Q: The target is a bacterial four helix bundle protein: MKQENVILEKSFAFSVSIVKLHKLLRAERVEREICSQLLKSGTSIGANVEEAIGGSSRKDFIHKLEIAYREARETKYWLRLIHTTEDSMRPMLQETLERCDQLIKILTAILNTSKSSSVST

The starting binder is a nanobody, numbered sequentially along its chain: QVQLQESGGGLVQAGGSLRLSCAASEHLPVIYAYGWFRQAPGKEREFVAAIKYVGGKTYYADSVKGRFTISRDNAKRTQYLQMSSLKPEDTAVYYCAARDDPSIPIRSEDNAYWGQGTQVTVSS

Here is the predicted structure of the unmutated complex.
Amino acid sequence: MKQENVILEKSFAFSVSIVKLHKLLRAERVEREICSQLLKSGTSIGANVEEAIGGSSRKDFIHKLEIAYREARETKYWLRLIHTTEDSMRPMLQETLERCDQLIKILTAILNTSKSSSVST
Amino acid sequence: QVQLQESGGGLVQAGGSLRLSCAASEHLPVIYAYGWFRQAPGKEREFVAAIKYVGGKTYYADSVKGRFTISRDNAKRTQYLQMSSLKPEDTAVYYCAARDDPSIPIRSEDNAYWGQGTQVTVSS
Repeated sequence: MKQENVILEKSFAFSVSIVKLHKLLRAERVEREICSQLLKSGTSIGANVEEAIGGSSRKDFIHKLEIAYREARETKYWLRLIHTTEDSMRPMLQETLERCDQLIKILTAILNTSKSSSVST
Repeated sequence: QVQLQESGGGLVQAGGSLRLSCAASEHLPVIYAYGWFRQAPGKEREFVAAIKYVGGKTYYADSVKGRFTISRDNAKRTQYLQMSSLKPEDTAVYYCAARDDPSIPIRSEDNAYWGQGTQVTVSS
């Protein structure tokens, strides 16, 4: 399976998990603004992956994936913050953190490959 | 495509014990609660027990309270129903469930992921 298909599938599944995690965090009365930031950044990863794959140029593809990468790093920050401050949610936050780290690794690999190829032209 | 799989059912004499297990076929996205339901022949499916993921609070139907214990092993991602002091009226197909929506009542069947069921038969 191509890495582009993998990142598309995994980033969408991650977005679904973020939406559901947001519901649970709000039910557990985690601070509203923190939950909102997590939701925005966490779902933006997949949105930018979709735009990258749907784009018409290699430059646009790389640009959109770089945005997805930065959103994944921000998402990791919010997850770590909640993981540290909300003991009762810790195991679920740990699992989501691991999935976020997987996305970061995949995005890094795709970007490295894409940028190496662009140098040759 | 999450599927839950029960195990541990079978035939047991009245007064005996069984432990049911339930595992997901893959990682469930985010879970609010796990539960067990049962359906005896000719009856509607009924709530047996539930455990919330956060905090681990447990809930039981009155008919099983004090005899059944629900638990979860987070490392194995497996939930258990320990059944003791079994009675013939506990005979049923037992279904495990998982729920990802906190707005739905803990005892409700709505919006749950379901197993295929395991038969428990309690002989007199």

A: Every structure here, and every gain or loss in binding, is a computational estimate rather than a measurement.

Q: Would Y32Q make the binder better?

A: Probably not; it looks worse. The edit trades an aromatic ring in the binder's CDR1 loop for a flexible amide. Neither version can be placed reliably on the target, so contacts cannot explain the decline. The starting design remains the running best.

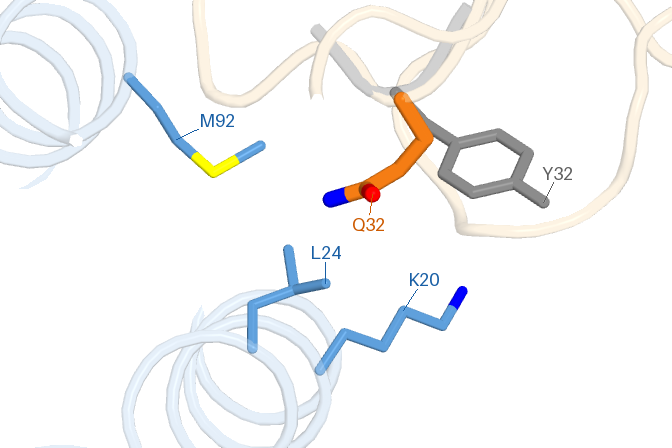
Y32Q, with the old binder laid onto the new pose, shows the old side chain in gray, the new in orange, and target Lys20, Leu24 and Met92 in blue. In every panel, a dashed line is a polar contact in that particular model; the text counts only contacts that most of the models share.

Q: True or false: Y32S+V54A weakens binding to the target.

A: False; binding is predicted to strengthen, and this candidate becomes the running best. It has a well-defined pose, with binder Ser32 grazing target Leu24 and Ala54, in CDR2, resting against target Glu28. Smaller side chains may let the loops settle against the helices, though neither edit can be credited alone.

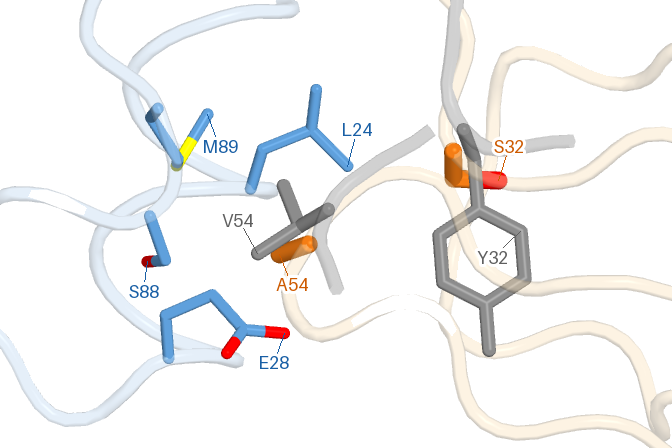
Y32S+V54A is shown with target Leu24, Glu28, Ser88 and Met89.

Q: What's Y53F likely to do to binding?

A: Likely diminish it. Binder Tyr53, in CDR2, lies against target Met92 and hydrogen-bonds to its backbone. Phenylalanine keeps that packing and reaches target Pro91, but lacks the hydroxyl and loses the bond. The added nonpolar contact apparently cannot compensate.

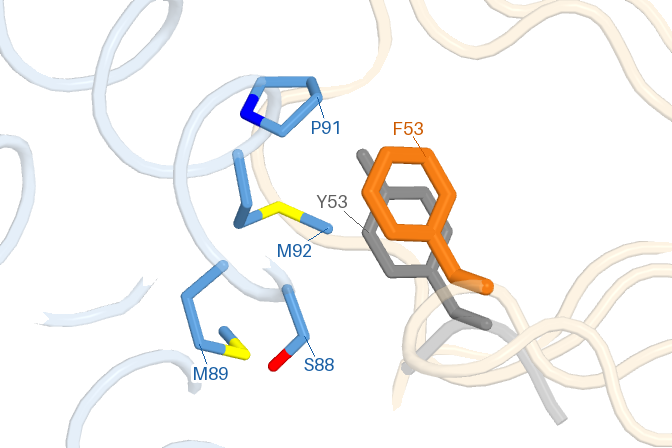
Y53F is shown with target Ser88, Met89, Pro91 and Met92.

Q: If we introduce H27N, should we expect the binder to improve?

A: No, expect a decline. His27, in the binder's CDR1, touches target Glu95 and hydrogen-bonds to it, while asparagine makes no lasting contact. Its amide can also donate hydrogen bonds, but may fall short of this carboxylate.

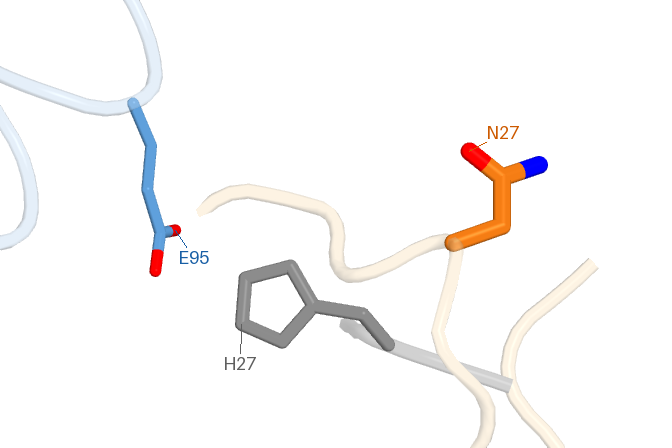
H27N is shown with target Glu95.

Q: Does binding get worse or better with V30N?

A: Much worse, most likely. Binder Val30, in CDR1, nestles among target Ser17, Lys20, Leu21, Leu24 and Met92, and with asparagine no dependable pose remains. This largely greasy patch probably offers a polar amide little in return for the water it must shed.

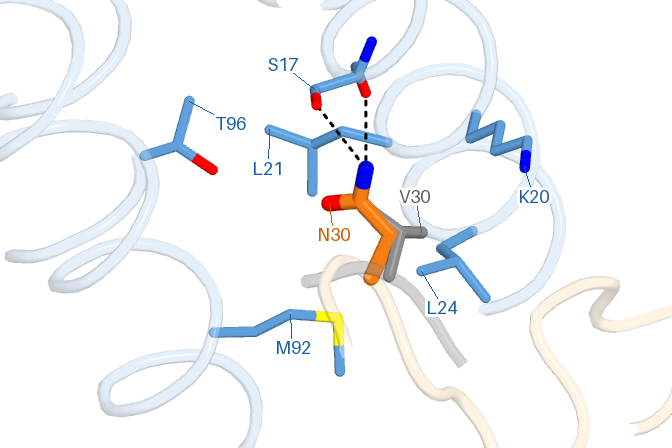
V30N is shown with target Ser17, Lys20, Leu21, Leu24 and Met92.

Q: Would I31S make the binder better?

A: Probably not; it looks far worse. Binder Ile31 only brushes target Leu24 and Met92, yet serine leaves the pose uncertain. Such light contacts hardly explain the loss; perhaps isoleucine's bulk supports the shape of CDR1.

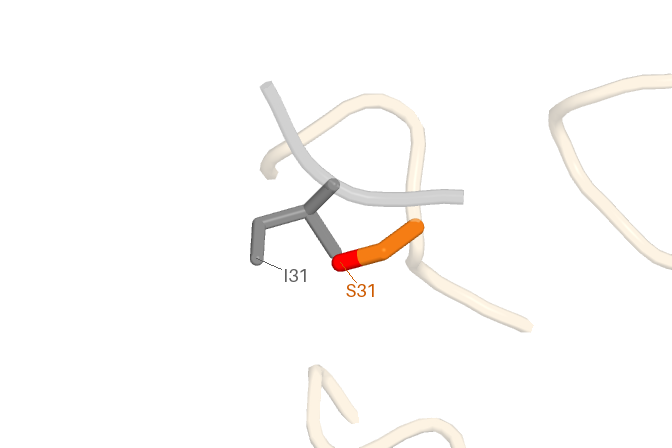
I31S is shown with no target residue near enough to draw.

Q: True or false: D101S+Y113R makes the nanobody a weaker binder.

A: True, it is predicted to be far weaker. In the binder's CDR3, Asp101 has no steady partner at this stage and Tyr113 just skims target Lys20. After the edits, no clear pose emerges. Removing an acid and adding a base could be unfavorable near target Lys20 and Lys23, but the two effects cannot be separated.

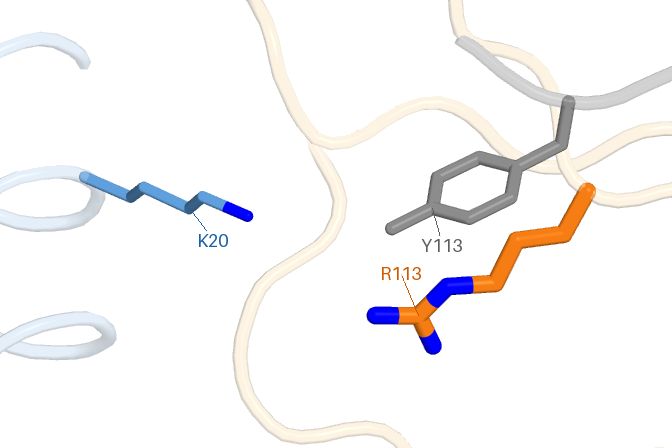
Y113R is shown with target Lys20.

Q: What's I31L+P102V likely to do to binding?

A: Likely diminish it sharply. Binder Ile31 lightly touches target Leu24 and Met92, while Pro102, in CDR3, sits against target Lys23, Leu24 and Ala27. Both replacements are nonpolar, yet the candidate has no reliable pose. That suggests shape matters, without showing which edit is responsible.

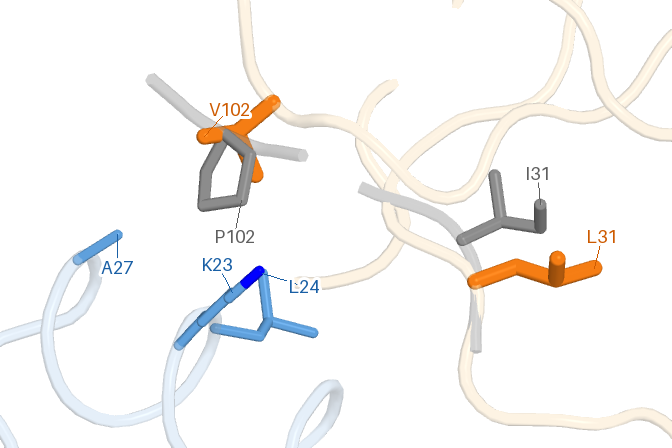
I31L+P102V is shown with target Lys23, Leu24 and Ala27.

Q: If we introduce P102L alone, should we expect an improvement?

A: No, expect a steep decline. Proline's fit against target Lys23, Leu24 and Ala27 gives way to an uncertain pose. Its compact ring restrains the backbone, so leucine may both loosen CDR3 and crowd the target helix.

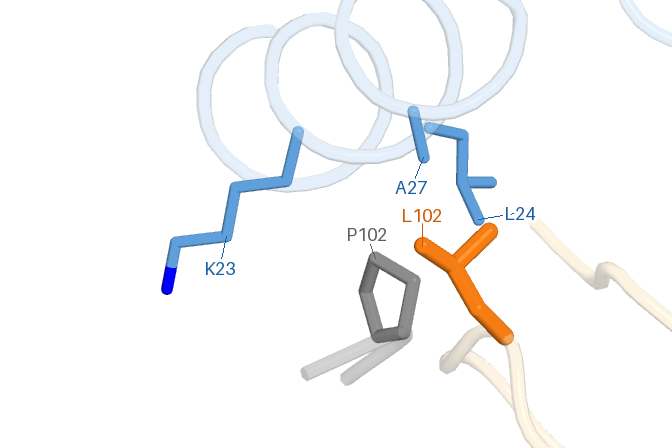
P102L is shown with target Lys23, Leu24 and Ala27.

Q: Is binding worse or better with S32W?

A: Far worse, most likely. Binder Ser32 only just reaches target Leu24, and tryptophan leaves the binder without a convincing placement. Tyrosine and glutamine here also lack one, albeit alongside binder Val54, so there may be room only for a small side chain.

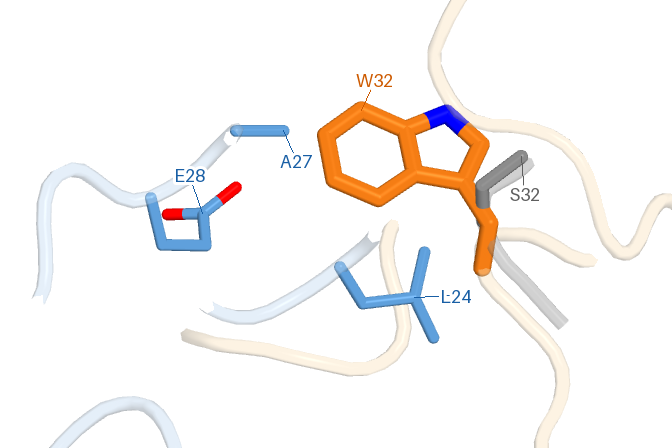
S32W is shown with target Leu24, Ala27 and Glu28.

Q: Would P29L make the binder better?

A: Probably, yes, and the edit joins the running best. Binder Pro29, in CDR1, makes only glancing contact with target Ser17, Met92, Glu95 and Arg99, whereas leucine packs against Glu95 and Arg99. Charged residues have hydrocarbon stems that a nonpolar side chain can lean on. Releasing proline's backbone restraint may also help.

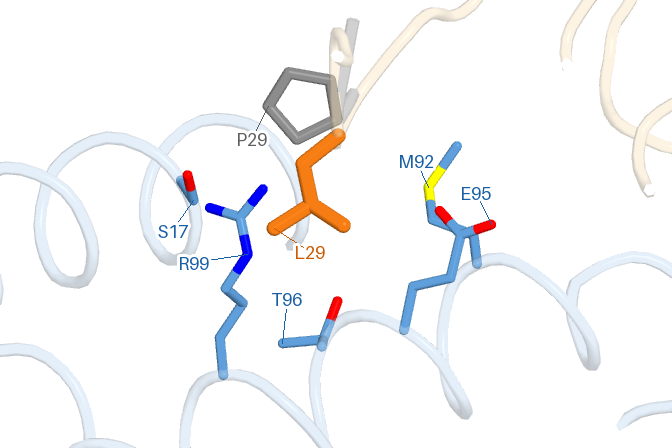
P29L is shown with target Ser17, Met92, Glu95, Thr96 and Arg99.

Q: True or false: P102E weakens binding.

A: True, and the predicted loss is large. Glutamate could in principle pair with target Lys23, but no trustworthy pose replaces proline's packing on target Lys23, Leu24 and Ala27. Since leucine also fares badly, losing the ring is a likelier cause than charge alone.

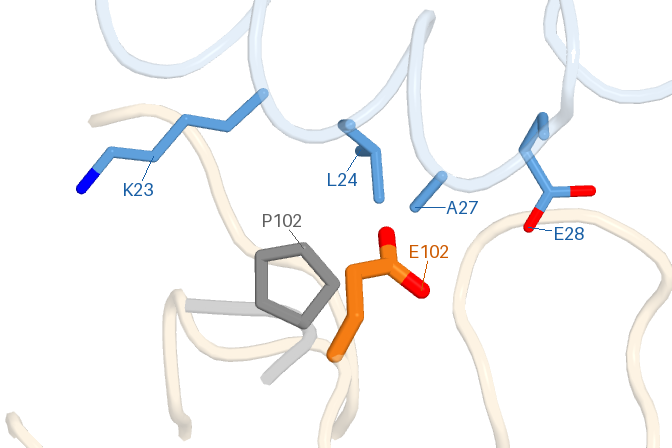
P102E is laid onto the earlier design's pose, with target Lys23, Leu24, Ala27 and Glu28.

Q: What's A112G likely to do to binding?

A: Likely enhance it, so this candidate is the new running best. Neither residue at this CDR3 position holds a target contact; the changes lie elsewhere. Binder Tyr113 gains a hydrogen bond to target Lys20, and the backbone of binder Glu26 gains one to target Arg99. Meanwhile binder His27 lets go of target Glu95, and binder Val30 of target Ser17. Glycine's flexibility may allow the binder to reseat itself.

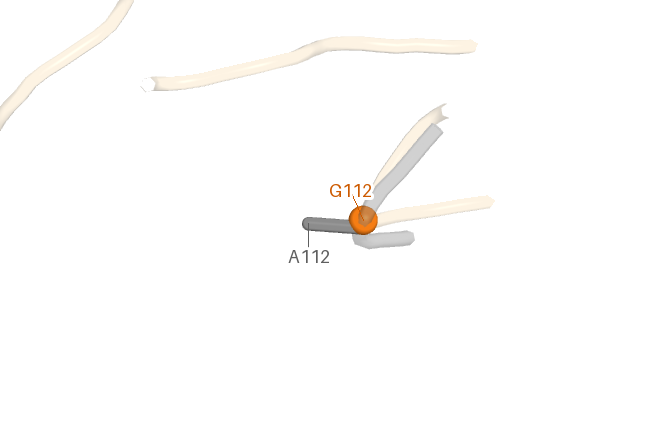
A112G is shown with no target residue close enough to include.

Q: If we introduce P102M, should we expect the binder to improve?

A: No, expect a large decline. With methionine, the binder has no settled placement. A flexible nonpolar chain apparently cannot reproduce the rigid ring's fit on target Lys23, Leu24 and Ala27.

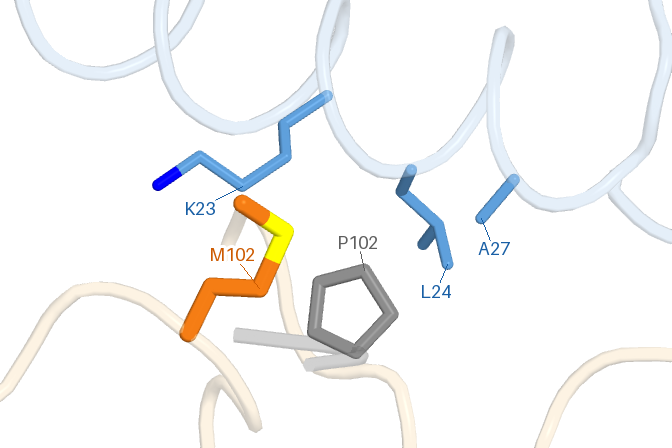
P102M is laid onto the earlier design's pose, with target Lys23, Leu24 and Ala27.

Q: Does binding get worse or better with P102F?

A: Much worse, most likely. The pose is again unresolved. Phenylalanine offers target Lys23, Leu24 and Ala27 a ring, but a bulky one that does not tie back into the backbone, which is probably what this loop needs.

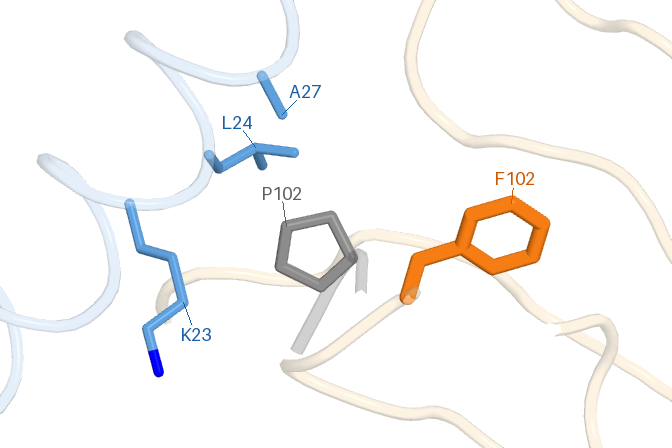
P102F is laid onto the earlier design's pose, beside target Lys23, Leu24 and Ala27.

Q: Would L29T make the binder better?

A: Probably, yes, and threonine replaces leucine in the running best. Binder Leu29 by now lies against target Glu95, Thr96 and Arg99; threonine keeps only Arg99 of these and adds target Ser17. A smaller, partly polar side chain may suit these polar neighbors, although no hydrogen bond from it is predicted.

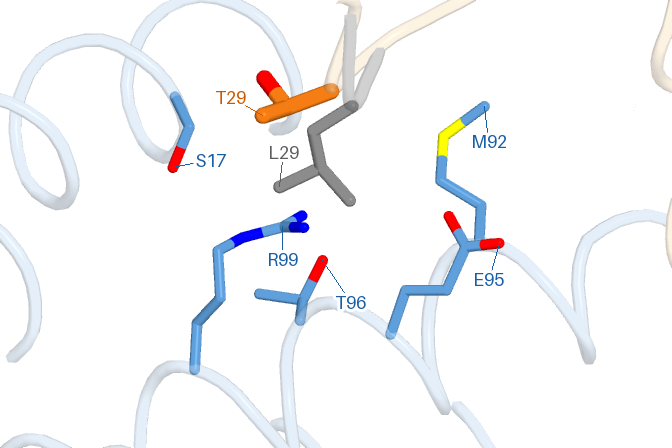
L29T is shown with target Ser17, Met92, Glu95, Thr96 and Arg99.

Q: True or false: D101E makes the nanobody a weaker binder.

A: True, it is expected to be far weaker. Binder Asp101 now forms a salt bridge with target Lys23, and glutamate preserves it. Packing is lost elsewhere, however: binder Thr29 on target Ser17, and binder framework residues Asn74 and Arg77 on target Pro91 and Glu95, respectively. Keeping the bridge with a longer side chain may shift the whole binder.

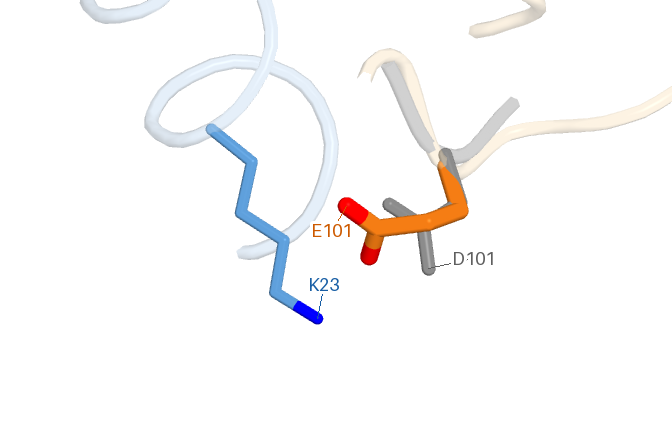
D101E is shown with target Lys23.

Q: What's Y53A likely to do to binding?

A: Likely diminish it greatly. Alanine still touches target Met92, but gives up tyrosine's hydrogen bond to that backbone and its packing on target Met89. Binder Thr29 also loses target Ser17 and Arg99, and binder Val30 trades target Leu24 for Ser17. A new salt bridge from binder Lys52 to target Glu28 and a backbone hydrogen bond between binder Gly55 and target Ser88 do not make up the difference. Together with Y53F, this suggests that both ring and hydroxyl matter.

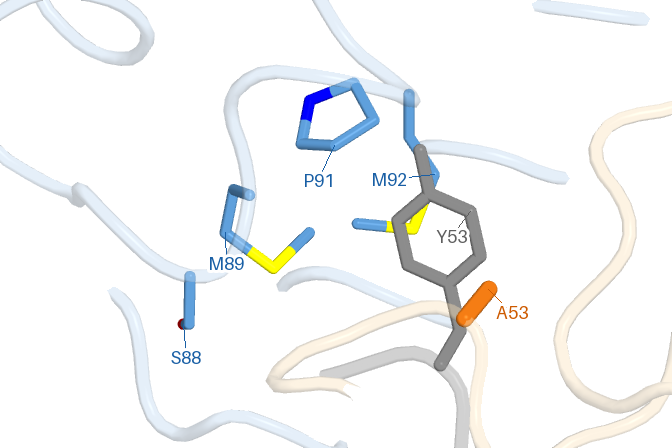
Y53A is shown with target Ser88, Met89, Pro91 and Met92.

Q: Which design is best overall?

A: The one carrying P29T+Y32S+V54A+A112G relative to the start. It has a confidently modelled interface and is predicted to bind far better than the starting nanobody: QVQLQESGGGLVQAGGSLRLSCAASEHLTVISAYGWFRQAPGKEREFVAAIKYAGGKTYYADSVKGRFTISRDNAKRTQYLQMSSLKPEDTAVYYCAARDDPSIPIRSEDNGYWGQGTQVTVSS

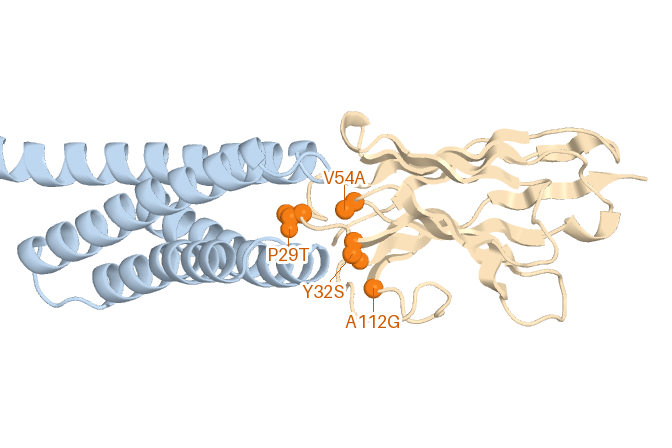
The whole final complex is shown with the target in pale blue, the binder in pale orange, and side chains that differ from the start as orange spheres.

Q: What does this target want from a binder?

A: The predictions favor a closely fitted nonpolar center. That means binder Val30 against target Lys20, Leu21, Leu24 and Met92, and a rigid binder Pro102 against target Lys23, Leu24 and Ala27. Binder Tyr53 adds packing on target Met89 and Met92, plus a hydrogen bond to the latter's backbone.

Around that center they favor complementary charges: binder Asp100 with target Lys20, the short binder Asp101 with target Lys23, and binder Arg77 with target Glu95. Binder Tyr113 also hydrogen-bonds to target Lys20. Elsewhere on the binder, they prefer compact residues: Thr29, Gly112, and Ser32 with Ala54 as a pair.

They argue against the polar replacements tried at binder positions 30 and 31, bulk at 32, asparagine at 27, trimming Tyr53, lengthening Asp101 and replacing Pro102.